# Substitutions in a minibinder against bacterial dTDP-4-dehydrorhamnose 3,5-epimerase

The target is bacterial dTDP-4-dehydrorhamnose 3,5-epimerase.

Target sequence: MKVVNMNICDIKLIQPSIIKDPRGFFYENYHKEKLEKQGLHIQIKQENMSRSSQGTLRGLHYQFAPYEQAKWVHVTHGHIFDVAVDIRPESSTYGQWVGVHLSDENRQVLVIPEGFAHGFYVLSPTADVVYKCSELYHPESEGAIRWNDPTLNIQWPLLDGPVQVSDKDRVAGFFHP

Starting binder sequence: RLRDLPPGEREAILQRADALSRRIAADPAARDLLQRVDHLLGQGKVSDEKLDEIEREYERLRR

Predicted complex (target, then binder):
Amino acid sequence: MKVVNMNICDIKLIQPSIIKDPRGFFYENYHKEKLEKQGLHIQIKQENMSRSSQGTLRGLHYQFAPYEQAKWVHVTHGHIFDVAVDIRPESSTYGQWVGVHLSDENRQVLVIPEGFAHGFYVLSPTADVVYKCSELYHPESEGAIRWNDPTLNIQWPLLDGPVQVSDKDRVAGFFHP
Amino acid sequence: RLRDLPPGEREAILQRADALSRRIAADPAARDLLQRVDHLLGQGKVSDEKLDEIEREYERLRR
């Protein structure tokens, strides 16, 4: 496995070594020792899975201190555009974002540290998204930012038709720089 | 462009767009108008003139 930095260097991308033969494929989706040797650590407290239809957008979500979540995001079926936004007020990259295509073909893992908001957009007919969290879901500390906030200016690769968002995500507040 | 406006004017337009989006989203017949508002927001091209146009079209649709 190979670990690379994204344009915001605290965000990492894990690229697996996939072994293919006529029966299918094999790869190490998580390997504690190999990842820790590259400085990647997570104490997993919760792992979520969702299935979403094409054109679904979930996000941008975070939890307030002290319940911040690091998230390790991958796709077991389908294809998404996955986004992390730096919301750490003292960061040199505050209000900047990273987007990456995650799929069942590349099987990459986006490693998002605490202090980032997260969302994704579904490009395939369906997508199964799995992510590890460093902290439990705490509804009293959850926050959200509008997915199409013009200050963030996230370049979602939108398909034709309306974006499907939850009622809660549709009314999320805007980013305050 | 929205980014070229003073912060107070920008915030007022964003609040207006938000209120219009919530009103339109409650009406399934107006999904195309909702998509137009979402598109303008994402591009930073939302303005009072564009919101006036969408609001007039929504009122016509409701008749």

All structures are computed models of the binder with its target, and all binding outcomes are predictions drawn from them rather than measurements.

## 1. Asp38→Asn

In the starting design, the first parent, Asp38 of helix 2 forms a salt bridge with target Arg170, rests against Trp147 and makes a backbone hydrogen bond to Asn148. Predicted affinity decreases with Asn, and the parent is kept. The mutant cannot be placed reliably on the target. Since Asn is similar in size but neutral, the lost charge is the likely cause.

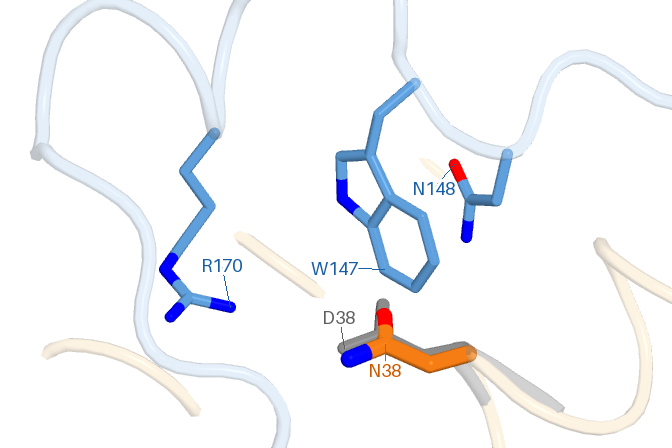
Asp38→Asn is overlaid on the parent's pose near target Trp147, Asn148 and Arg170, with the old side chain gray, the new one orange and target residues blue. Dashes in these pictures mark polar contacts in a single prediction; the discussion ignores those that don't recur across predictions.

## 2. Asp18→Ala/Leu34→Ala/Leu41→Asp

Binder Asp18, in helix 1, forms a salt bridge with target Arg146, while Leu34 and Leu41 of helix 2 contact target Arg170 and Phe174, respectively. The combination is predicted to be damaging and is dropped. No dependable binding geometry emerges. The missing acid, the shortened side chain or the new charge beside an aromatic ring could each contribute.

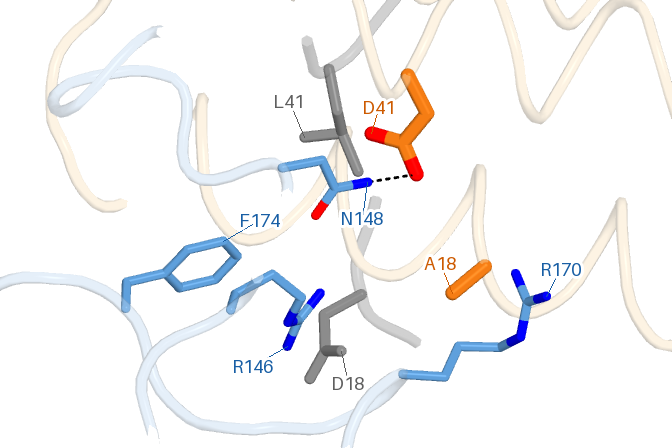
Leu41→Asp and Asp18→Ala are shown with target Arg146, Asn148, Arg170 and Phe174.

## 3. Leu34→Tyr

Binder Leu34 lies against target Arg170. With Tyr in its place, predicted affinity decreases, so Leu stays. The mutant's contacts are uncertain, but the larger ring may fit poorly beside an arginine that also pairs with binder Asp38.

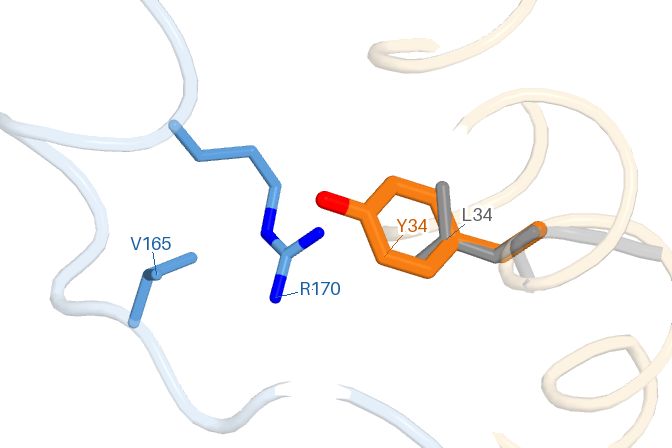
Leu34→Tyr is overlaid on the parent's pose near target Val165 and Arg170.

## 4. Gly42→Ala

Gly42, in binder helix 2, grazes target Asn148 and Asn153. Ala is predicted to be advantageous, and this mutant becomes the parent. Its own contacts remain marginal, but binder Gln35 gains a hydrogen bond to the backbone of target Gly161, and binder Leu41 reaches target Pro150. Ala favors helices more than Gly does and may steady this binding face.

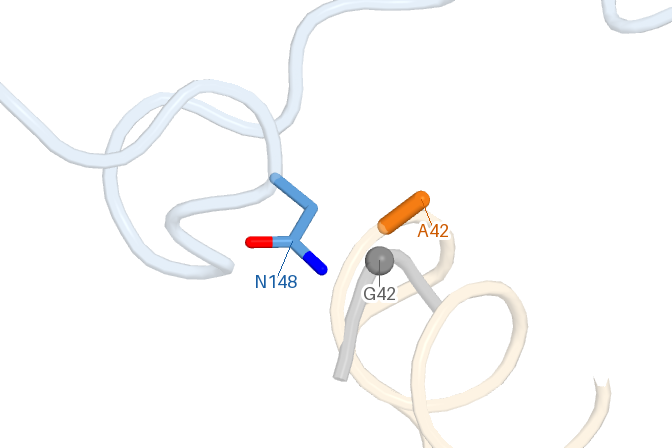
Gly42→Ala is shown beside target Asn148.

## 5. Asp18→Glu

Glu lengthens the binder side chain that pairs with target Arg146 by one methylene. Predicted affinity decreases, and Asp is retained. The model gives no trustworthy placement, but the outcome suggests that a negative charge alone is insufficient here.

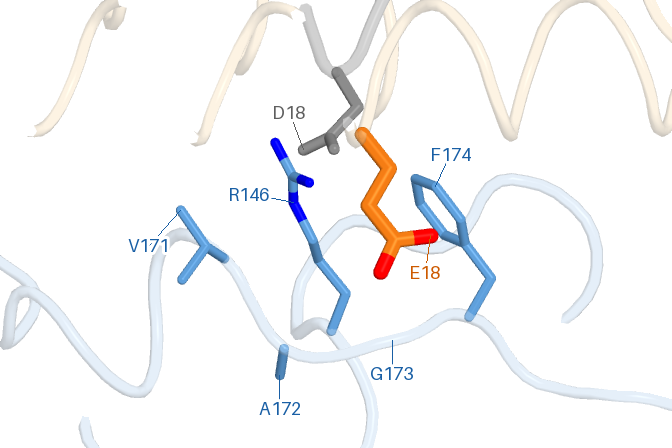
Asp18→Glu is shown with target Arg146 and Val171 through Phe174.

## 6. Leu61→Arg

Leu61, in binder helix 3, has no consistent contact with the target. Arg is predicted to be tolerated, with essentially no change, and is not adopted. It likewise finds no lasting partner, as expected of a position outside the interface.

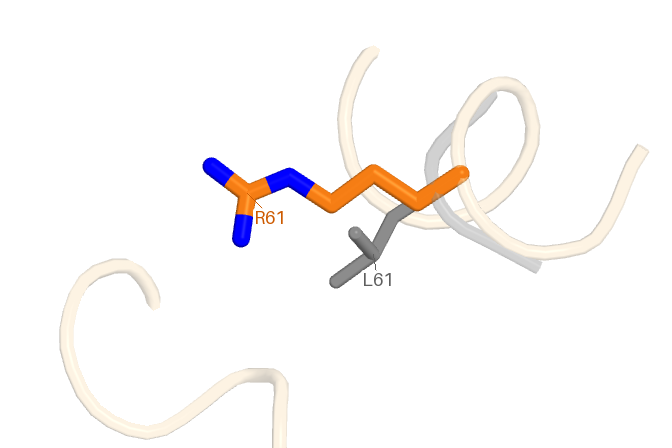
Leu61→Arg is shown with the parent overlaid on the mutant's pose and no target residue near enough to draw.

## 7. Asp18→Gln

A longer, neutral amide replaces the binder carboxylate facing target Arg146. The substitution is predicted to be damaging and is set aside. How this mutant docks is unclear, although Gln cannot supply the parent's ionic attraction.

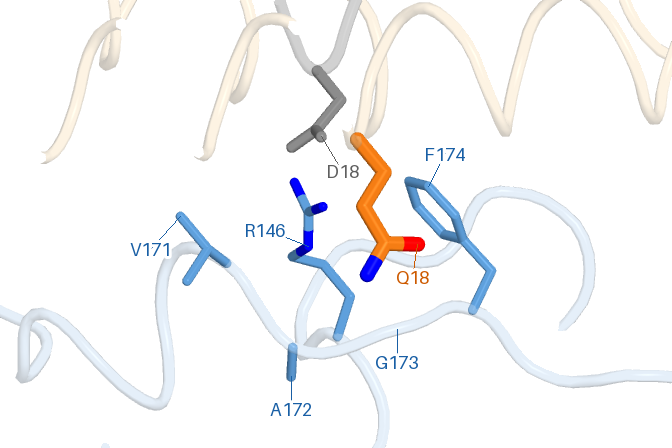
Asp18→Gln appears with target Arg146 and Val171 through Phe174.

## 8. Asp18→Tyr

Binder Asp18, the partner of target Arg146, becomes aromatic. Predicted affinity decreases sharply, and the parent stands. The bound arrangement is unresolved; the ring plausibly adds crowding to the loss of the salt bridge.

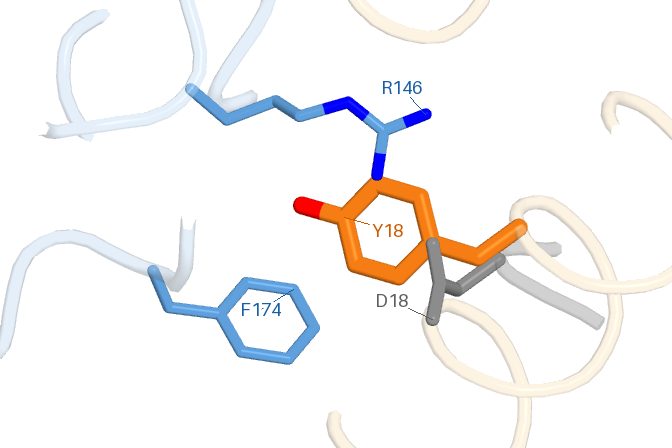
Asp18→Tyr is shown with target Arg146 and Phe174.

## 9. Arg10→Pro/Leu41→Ala/Gly44→Leu

Binder Leu41 nestles against target Asn148, Pro150 and Phe174. Arg10 in binder helix 1 and Gly44 in a binder loop only brush target Thr151 and Pro150, respectively. Together the substitutions are predicted to be severely damaging, and none is kept. The complex is too uncertain to assign contacts. Pro may disturb the helix, Ala removes nonpolar surface and Leu may strain the loop, but these effects cannot be separated.

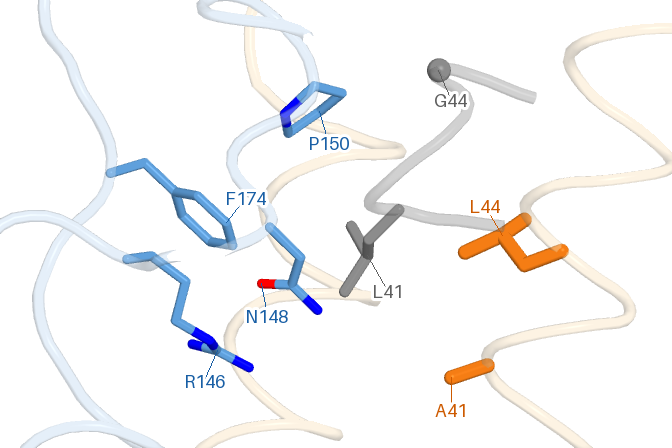
Leu41→Ala and Gly44→Leu are overlaid on the parent's pose near target Arg146, Asn148, Pro150 and Phe174.

## 10. Leu2→Phe

Leu2, in the binder's N-terminal loop, leans on target Pro150. Predicted affinity increases greatly with Phe, which joins Ala42 in the new parent. Phe2 keeps the contact, and binder Val46 now meets the same proline. Aromatic rings associate well with proline rings, so a better enclosed Pro150 is a plausible explanation.

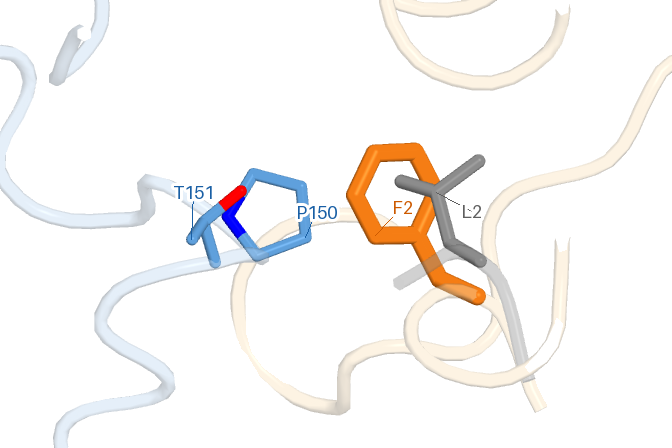
Leu2→Phe is shown with target Pro150 and Thr151.

## 11. Asp18→Glu

Glu again replaces the binder Asp paired with target Arg146, now in the parent carrying Phe2. Predicted affinity decreases, so Asp remains. This time the model shows the salt bridge preserved, and binder Arg22 no longer lies near the like charge of target Arg146. These contacts do not explain the decline; the longer, more flexible acid may be costlier to hold in position.

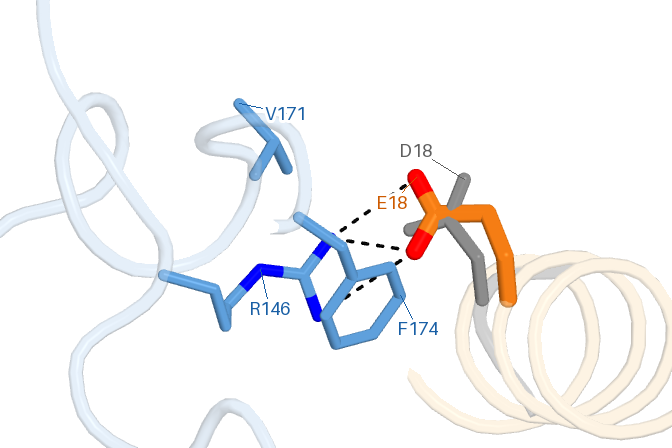
Asp18→Glu appears with target Arg146, Val171 and Phe174.

## 12. Phe2→Leu/Glu11→Gly/Gln35→Arg

Binder Phe2 contacts target Pro150, Glu11 of helix 1 skims target His176, and Gln35 of helix 2 touches target Gly161 and hydrogen-bonds to its backbone. A large decrease in predicted affinity follows, and the mutant is discarded. It has no well-defined placement. Reversing the substitution of mutant 10 probably contributes, although a helical Gly and the longer, charged Arg may also carry costs.

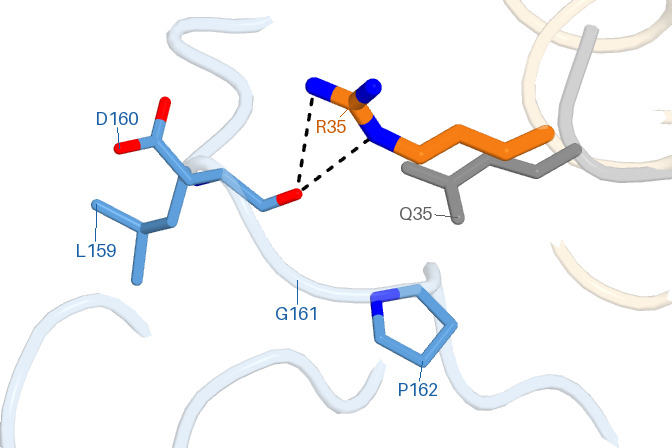
Gln35→Arg is shown with target Leu159, Asp160, Gly161 and Pro162.

## 13. Asp18→Arg

This substitution reverses the charge of the binder residue paired with target Arg146. It is predicted to be highly damaging and is not retained. Binder Arg18 instead hydrogen-bonds to the backbone of target Val171 and lies along Gly173 and Phe174, while binder Arg22 is no longer close to target Arg146. These changes apparently cannot compensate for the lost salt bridge.

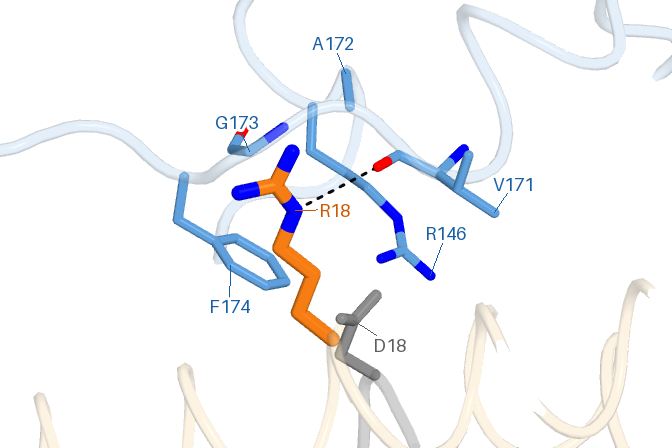
Asp18→Arg appears with target Arg146 and Val171 through Phe174.

## 14. Asp18→Asn/Leu34→Ile/Leu41→Phe

In the parent, Asp18 pairs with target Arg146, Leu34 lightly contacts target Arg170, and Leu41 meets target Asn148, Pro150 and Phe174. Predicted affinity decreases steeply, leaving the parent in place. Ile34 and Phe41 keep their predecessors' partners, whereas Asn18 trades the salt bridge for a hydrogen bond and touches target Phe174. Binder Gln35 also loses its hydrogen bond to target Gly161. A penalty for losing the acid fits the other results at position 18, but it is not isolated here.

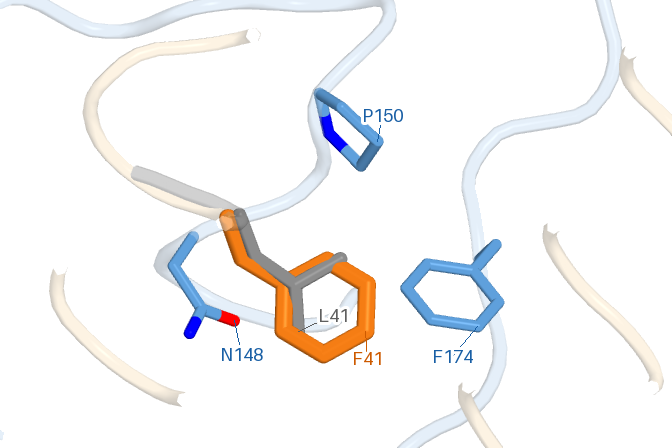
Leu41→Phe is shown with target Asn148, Pro150 and Phe174.

## 15. Arg3→Leu/Gln35→Asn/His39→Lys

Arg3, in the binder's N-terminal loop, hydrogen-bonds to the backbone of target Thr151 and Leu152 and contacts Asn153. In binder helix 2, Gln35 bonds to the backbone of target Gly161, and His39 just reaches target Leu158. Predicted affinity increases, and all three substitutions pass into the parent.

Leu3 rests against target Thr151 and Asn153, and Asn35 against target Pro162. Lys39 lies along target Leu158 and takes over the hydrogen bond to Gly161. Binder Arg22 gains a hydrogen bond to the backbone of target Val171, while binder Val46 leaves target Pro150. The nonpolar stem and terminal amine of Lys seem suited to this loop, but no single substitution can be credited.

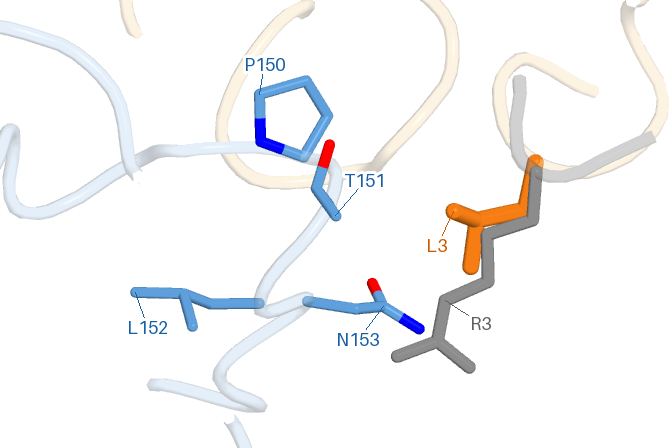
Arg3→Leu is shown with target Pro150, Thr151, Leu152 and Asn153.

## 16. Lys39→Glu

Binder Lys39 engages target Leu158 and the backbone of Gly161. Reversing its charge leaves predicted affinity about the same, and Lys is kept. Glu39 makes no persistent target contact, which suggests that the Lys contacts contribute little and are unlikely to explain the preceding gain alone.

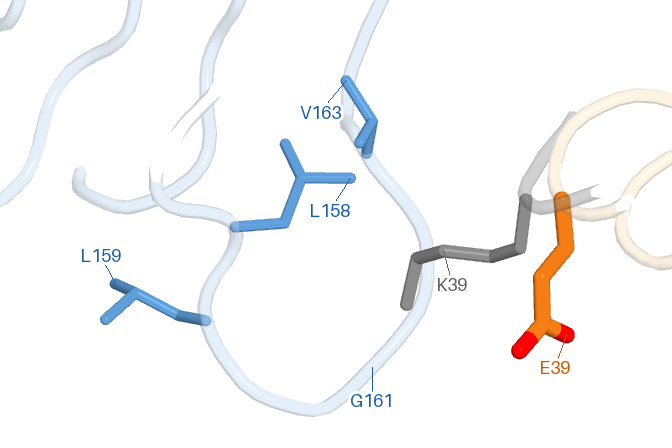
Lys39→Glu appears with target Leu158, Leu159, Gly161 and Val163.

## 17. Phe2→Val

Val replaces the binder ring that lies against target Pro150. The substitution is predicted to be damaging, and Phe stays. Val2 still reaches the proline, now joined by binder Leu3. As with Leu at position 2, an aliphatic side chain probably covers it less effectively than an aromatic face.

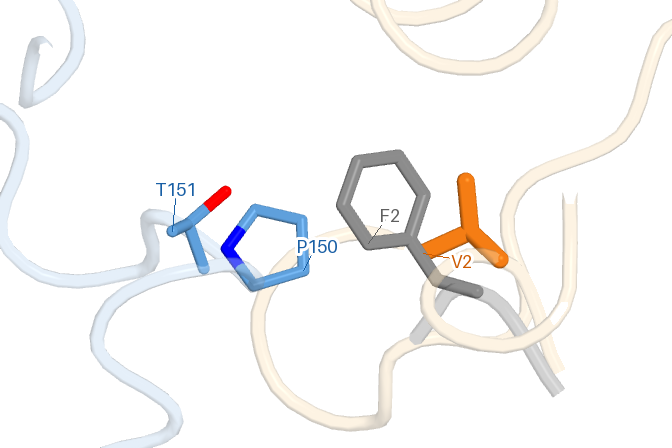
Phe2→Val is shown with target Pro150 and Thr151.

## The final design and what the target favors

The best design is mutant 15, which carries Leu2→Phe/Arg3→Leu/Gln35→Asn/His39→Lys/Gly42→Ala. Its predicted affinity is far higher than that of the starting design, and its interface is modeled with confidence.

Final binder sequence: RFLDLPPGEREAILQRADALSRRIAADPAARDLLNRVDKLLAQGKVSDEKLDEIEREYERLRR

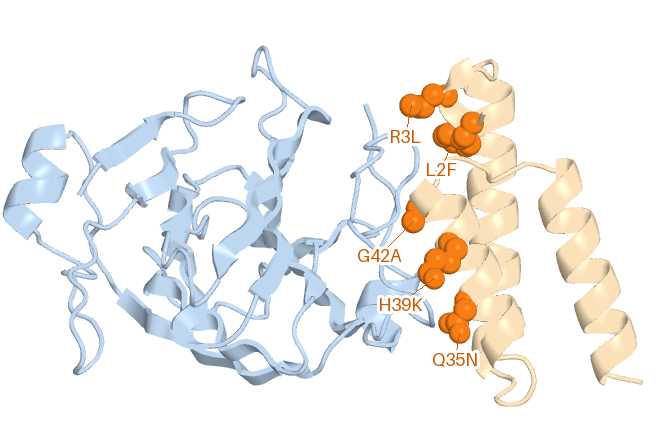
The whole final complex is shown with the target pale blue, the binder pale orange and the side chains that differ from the start as orange spheres.

The predictions favor a binder that covers target Pro150 and Phe174 with nonpolar side chains and offers short acids to the target's Arg146 and Arg170. On the binder, Phe2, Leu14 and Leu41 provide the cover, with Phe preferred over Leu or Val at position 2. Binder Asp18 pairs with target Arg146, and every replacement tried alone lowers predicted affinity, even Glu. Binder Asp38 pairs with target Arg170 and is preferred over Asn.

Around this core, the models favor Ala over Gly at binder position 42, which contacts target Trp147 in the final complex, and Leu over Tyr at position 34. Binder Leu3, Asn35 and Lys39 are favored as a set, although position 39 tolerates Glu, as position 61 does Arg. The predictions argue against neutralizing either acid, lengthening Asp18 or shrinking Phe2, and strongly against an aromatic or positive residue at position 18. Pro or Gly in helix 1 and replacements of Leu41 also warrant caution, though they appear only alongside other substitutions.